Changing a Nanobody Against the Ribonuclease P Protein

The target is the protein component of ribonuclease P from Chloroflexota, possibly a single domain of it.

Target sequence: MNRSFSLRSGSEFQRVWENGKSWSHPLLILRAYANGTEVSRFGFVAGKKVGKAVERNRAKRLLREAVRHRLKGIAPGWDIVFIARRDAEDAEFKAIDQAVENLLTRAHLFKFPIP

Starting nanobody (VHH): QVQLVETGGGLVQPGGSLRLSCTASGFTFDIYYWRWVRQAPGKGLEWLSGIDDEGGITTYADSVKGRFTISRDNAKNTLYLQMNSLQPDDTAVYFCAALTLDDSGPYGPVKDKSYWGQGTQVTVSS

Modelled complex:
């Protein structure tokens, strides 16, 4: 993912963790915070319940790819963190991709409503 | 039983240093964000520093930037605050706090859940 769309600074992460709102899915949690700018940024977290380092890194890679596929459709001005849950450990990309879309829809984070 | 326990406080002369520790026990879930907060006598809570789940991203309040360093040791479930160049106005009770997310299951509501230690006293005086 392009670095301009990545959460990189401590203050960006702090605001999401201190002030964000979360939505849950069987595979993922989405946490979002309106950042007051014209740019959305993304962070990816996989806790120890997902598995060892290999499994956690795989889950984060799949999440980055899912976001990349729809990046232009996502509403600007949001700092968004995706958190992989235990069942993301062995999920296929298609399941992760569908979970990302579900969460973005329920959080109203697409530029245009999806019926 | 979930607990956070701070240690390492004490009395120190101006210009001195202390290292605070916060050990987490009884957690069966991930801690996504840890932070240090202090409360000076008669004052409200002041956020000082935060660190993410893997320790790669740290944040500091302007009042402590350059003097304080947050770090963590995930193998020991321990958060640290190295405090240098201490001054009398750093006198406070110092708390660690851990943020996790509590959810009712898939598609259910997700709530922030913060756990706090009991605090450790730091006194900076001649």

The site on the target spans helix residues such as F13, W17, E18 and K48, strand residues including S22 to H25, I29 and R31, and loop residues such as P26 and R85. Numbering runs sequentially along each chain and follows no antibody scheme.

All structures and shifts in binding described here are computed, and none is measured. Each variant changes one nanobody residue in the baseline, meaning the best design so far, and is compared with it.

1. What does L99T in CDR3 do? Result: Computed binding goes down sharply. The leucine rests against target W17, whereas with threonine the nanobody cannot be placed reliably. A shorter, more polar side chain is probably a poor partner for the broad tryptophan ring. L99 stays.

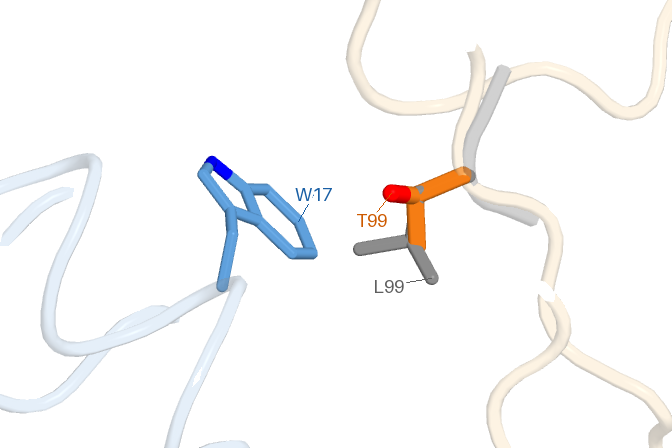
L99T beside target W17, with the old side chain in gray, the new one in orange and the target in blue. These views use one predicted model apiece and draw its polar contacts as dashes; the text follows the consensus of the predictions, so the two can differ.

2. How does Y107F in CDR3 fare? Result: The modelled interaction gets weaker, and tyrosine is retained. Both rings lie against target H25 and P26, and both residues hydrogen-bond to target S24 through their backbone. Phenylalanine, however, loses contact with target R106, so the hydroxyl may help seat the loop. A new hydrogen bond from binder Y33 to target E18 does not make up the difference.

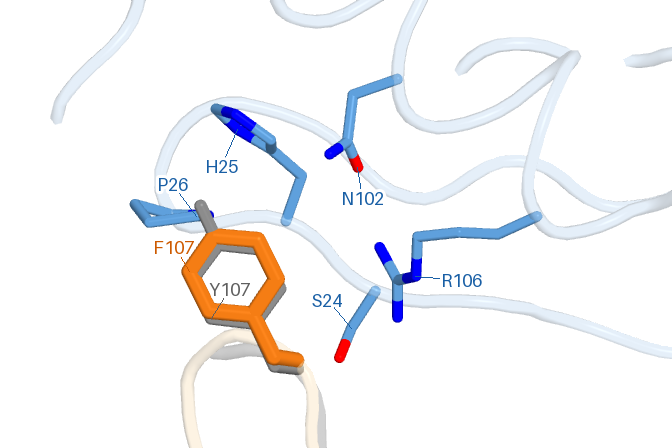
Y107F with target S24, H25, P26, N102 and R106.

3. What follows from T58Q in CDR2? Result: Computed binding is essentially unchanged. Threonine only grazes target G10, and the longer glutamine finds no lasting partner, which suggests that this position contributes little. The starting design remains the baseline.

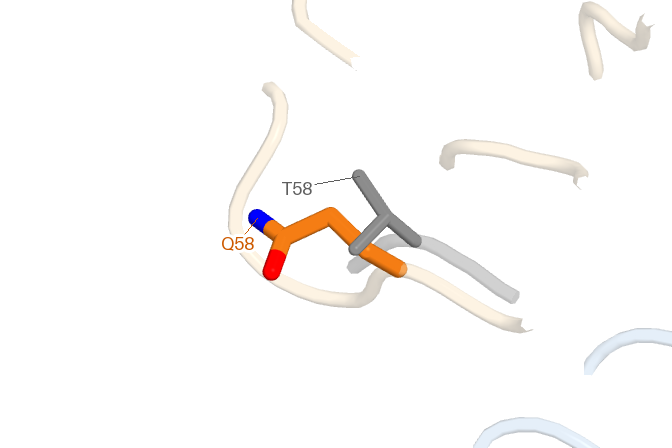
T58Q, with no target residue near enough to draw.

4. What happens with G55D in CDR2? Result: Computed binding goes up, and D55 joins the baseline. Neither residue touches the target consistently, so the effect appears indirect. Binder D53 gains a salt bridge to target K48, and binder E54 settles against target V45. Binder P106 gains a backbone hydrogen bond to target S24, while binder Y107 loses its own, along with its packing on target R106. Aspartate may restrain the loop or suit the nearby positive charges.

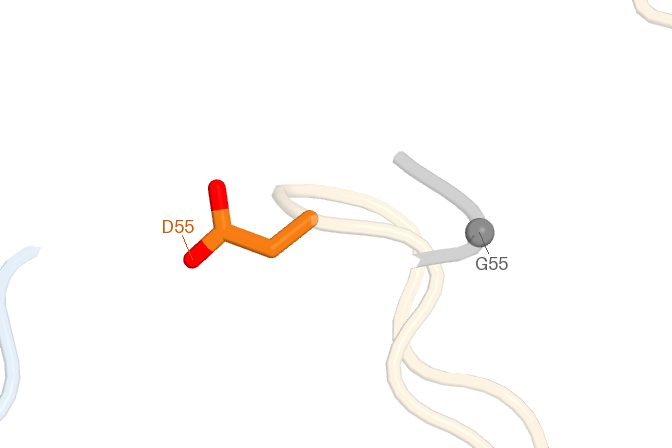
G55D, with the old binder laid onto the new pose and no target residue near enough to draw.

5. What is the effect of Y33A in CDR1? Result: The modelled interaction becomes far weaker, so Y33 stays. Tyrosine covers Q14, W17 and E18 on a target helix, but the alanine variant has no dependable binding arrangement. A lone methyl group is presumably too small to cover this surface.

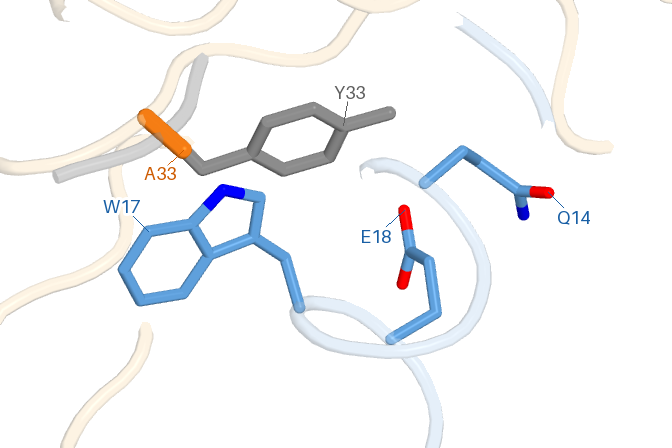
Y33A laid onto the earlier design's pose, with target Q14, W17 and E18.

6. How does the interface respond to Y107R? Result: Computed binding drops steeply, and the baseline stands. Tyrosine lies against target H25 and P26 and, in this baseline, makes a backbone hydrogen bond to target R106. Arginine holds no lasting contact. Binder G105 and P106 also lose their bonds to target S24, and binder I57 leaves target F13. The patch seems to prefer a ring, and target R106 may repel the added positive charge.

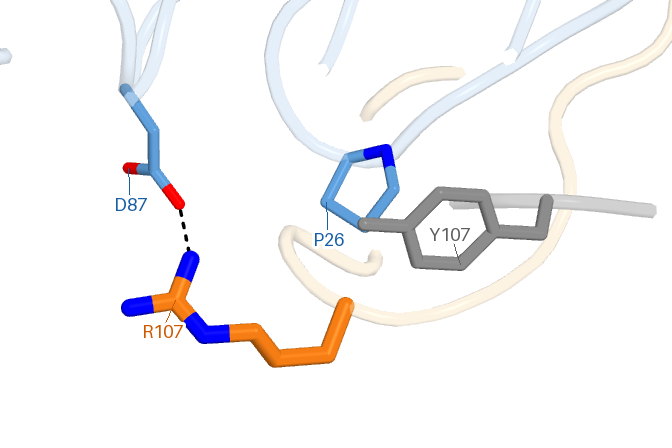
Y107R, with the old binder laid onto the new pose and target P26 and D87 drawn.

7. What does Y32V in CDR1 do? Result: Computed binding goes down. Tyrosine reaches across target W17, V45 and I83, while valine touches only W17, apparently too short to span this hydrophobic patch. Binder D30 also loses its hold on target G47 and K48. Salt bridges form from binder E54 and D55 to target R56 and K60, respectively, but do not compensate. Y32 is kept.

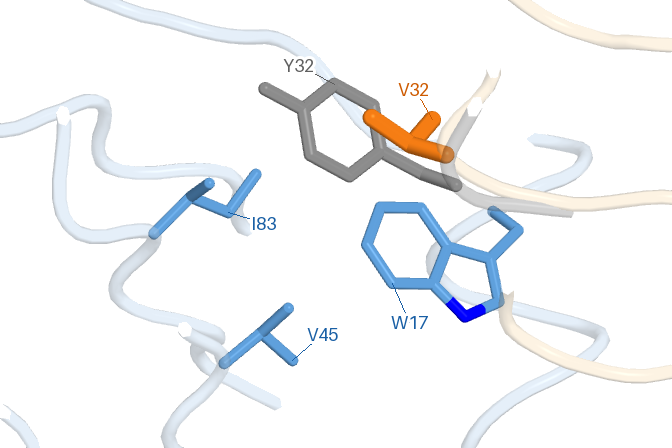
Y32V with target W17, V45 and I83.

8. What comes of I57R in CDR2? Result: The modelled interaction gets stronger, and R57 is carried forward. Isoleucine contacts target F13. Arginine preserves that contact, adds one with target G10 and hydrogen-bonds to the backbone of target R8. Its long carbon stem plausibly does the isoleucine's job while its polar tip reaches a new partner. Binder E54 meanwhile trades contact with target V45 for a salt bridge to target R56.

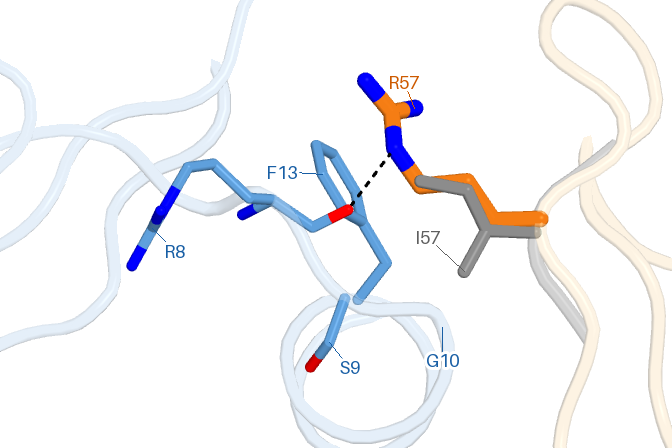
I57R with target R8, S9, G10 and F13.

9. How does V110H in CDR3 compare? Result: It makes the modelled interaction weaker, so V110 remains. Valine lies along target S22, W23 and S24. Histidine still rests on the first two and hydrogen-bonds to S22 and S24. Elsewhere, binder Y33 and W47 gain bonds to target E18, but losses include binder Y33 on target Q14, the bridge from binder E54 to target R56, and the bond from binder G105 to target S24. Compact valine may simply fit this strand better.

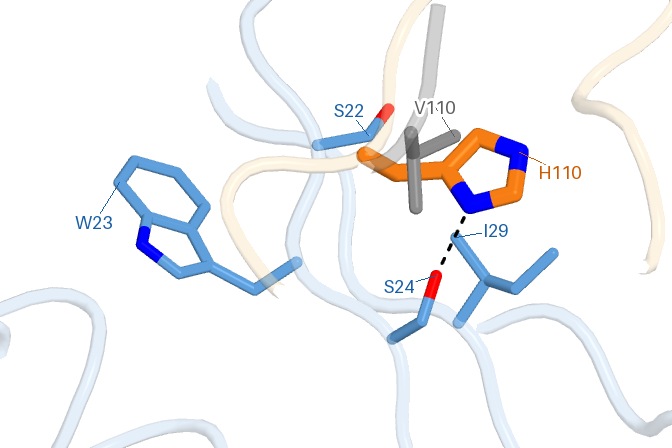
V110H with target S22, W23, S24 and I29.

10. What happens when D112R reverses a charge in CDR3? Result: Computed binding rises, making this the new baseline. Aspartate forms a salt bridge with target R31. Arginine instead lies against target E18 and pairs with its charge, although it remains near the positive R31. Binder L101 gains contact with target R31, while binder G105 and G108 lose backbone bonds to target S24. The new pairing and packing seem to outweigh these losses and any repulsion.

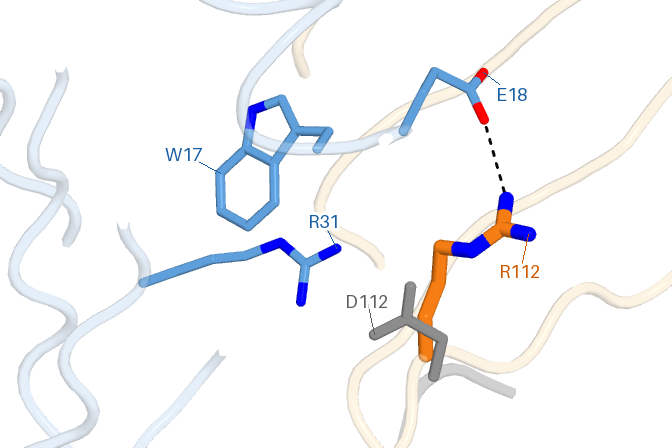
D112R with target W17, E18 and R31.

11. What is the effect of D52E in CDR2? Result: The modelled interaction stays about as strong. Aspartate brushes target F13 and W17, and glutamate, one carbon longer with the same charge, rests more fully on F13. The closer contact brings no evident benefit, and the baseline keeps D52.

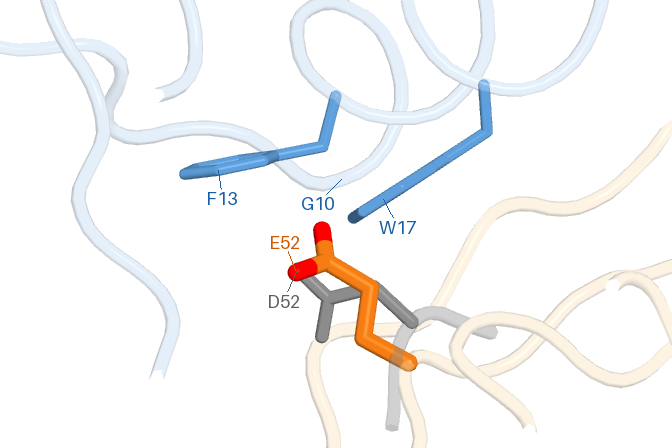
D52E with target G10, F13 and W17.

12. How does D30Y in CDR1 fare? Result: Computed binding falls a long way, and the change is dropped. Tyrosine still touches target G47 but lacks aspartate's hydrogen bond to the backbone of target K48. Also lost are the bridge from binder D53 to that lysine, the bond from binder T59 to target S11, and the packing of binder R112 on target E18. A small hydrogen-bond acceptor probably anchors this edge in a way that a bulky ring cannot.

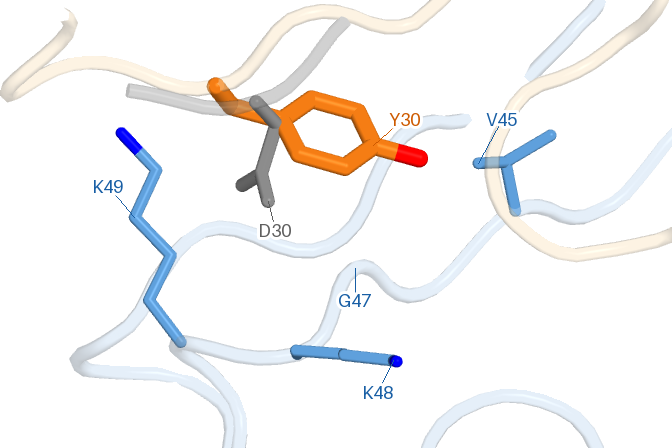
D30Y with target V45, G47, K48 and K49.

13. What does R35K in CDR1 do? Result: Computed binding holds about level. Like arginine, lysine lies against target E18 and forms a salt bridge with it, suggesting that either long, positive side chain serves. The baseline retains R35.

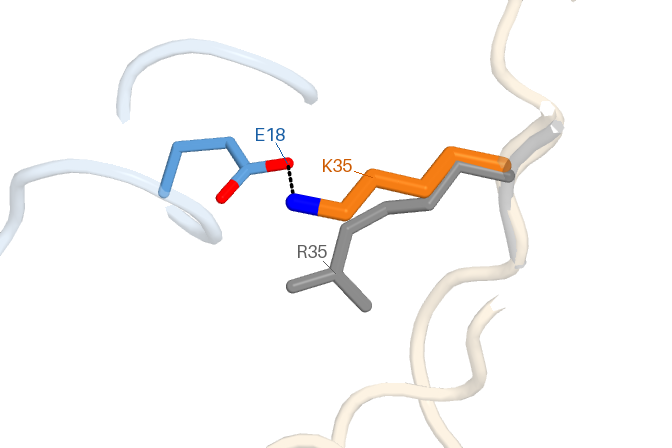
R35K with target E18.

14. What follows from Y33L? Result: There is little difference in the modelled interaction, and Y33 stays. Leucine gives up target Q14 but maintains contact with target W17 and E18. Taken with the alanine variant, this suggests that the position needs hydrophobic bulk, though not necessarily a ring.

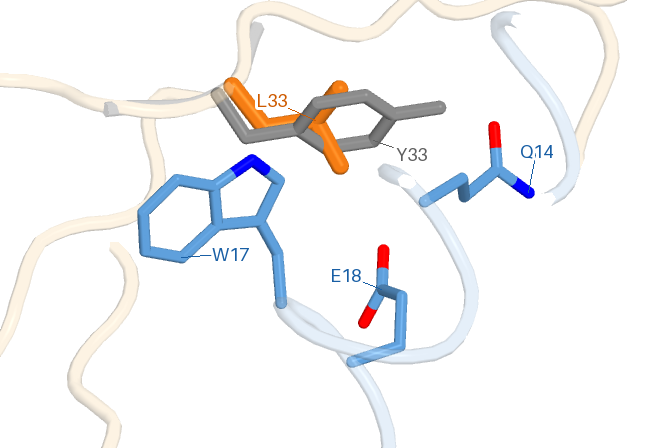
Y33L with target Q14, W17 and E18.

15. What happens with D103L in CDR3? Result: The modelled interaction gets much weaker, leaving the baseline as it is. Aspartate forms a salt bridge with target R85. Leucine offers no charge, and the variant cannot be positioned with confidence, so that pairing is likely an important anchor.

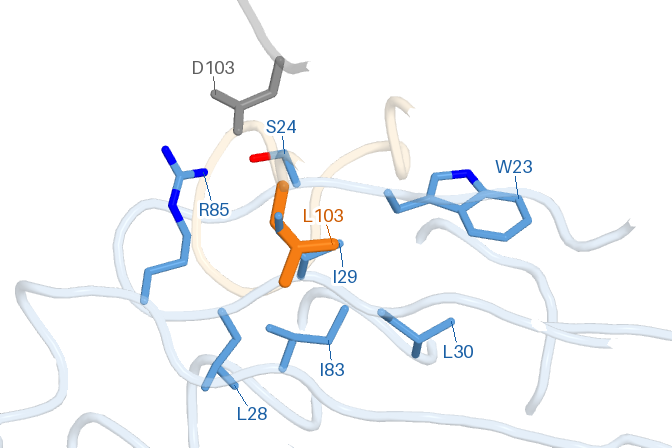
D103L laid onto the earlier design's pose, with target residues including S24, I29, I83 and R85.

16. How does D103Y compare with the baseline? Result: Computed binding goes far down, and D103 is kept. Tyrosine rests on target I29 and R85 and hydrogen-bonds to the latter. Binder D52, P106 and G108 gain bonds to target W17, R85 and S24, respectively. Yet the salt bridge is gone, and both variants at this position point to the negative charge as what matters.

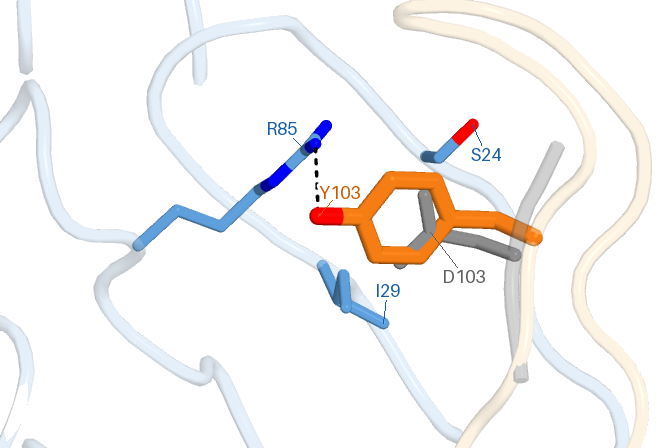
D103Y with target S24, I29 and R85.

17. What does Y33D do? Result: A large fall in computed binding follows, so tyrosine remains. Its contacts with target Q14, W17 and E18 give way to an uncertain placement of the nanobody. Aspartate, like alanine, lacks the hydrophobic bulk of tyrosine or leucine, and target E18 may also repel it.

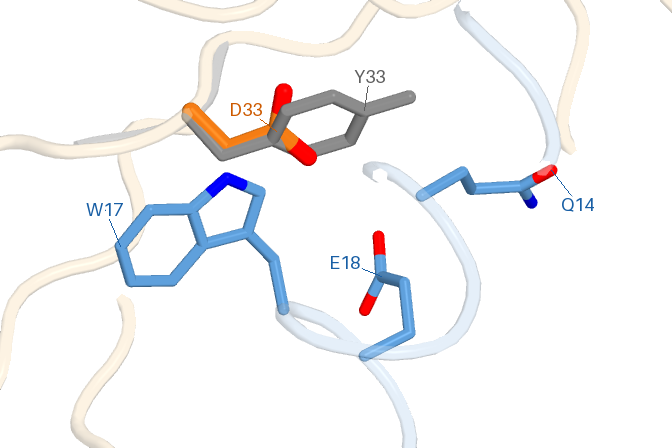
Y33D laid onto the earlier design's pose, with target Q14, W17 and E18.

The best design overall carries G55D, I57R and D112R. Its computed binding is far stronger than that of the starting nanobody, and its interface is predicted with confidence.

Final sequence: QVQLVETGGGLVQPGGSLRLSCTASGFTFDIYYWRWVRQAPGKGLEWLSGIDDEDGRTTYADSVKGRFTISRDNAKNTLYLQMNSLQPDDTAVYFCAALTLDDSGPYGPVKRKSYWGQGTQVTVSS

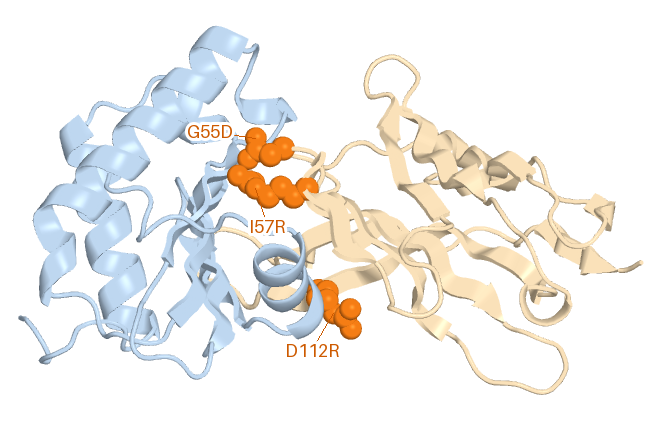
The final complex, with the target in pale blue, the binder in pale orange and the side chains that differ from the start as orange spheres.

Against this target, the predictions favor hydrophobic cover around target W17: a long-reaching ring at binder position 32, tyrosine or leucine at 33, and leucine at 99. Along target S22 to P26, they prefer binder Y107 and the compact V110.

Around that core, they favor well-placed polar side chains. Binder D103 pairs with target R85, binder D30 bonds to the backbone of target K48, and binder R57 reaches the backbone of target R8. Target E18 suits arginine or lysine at binder position 35 and arginine at 112, while aspartate at binder position 55 appears to help indirectly.

The predictions argue against small side chains at binder positions 32, 33 and 99, arginine at 107, histidine at 110, and bulky neutral replacements for D30 or D103, even when such a change brings new contacts.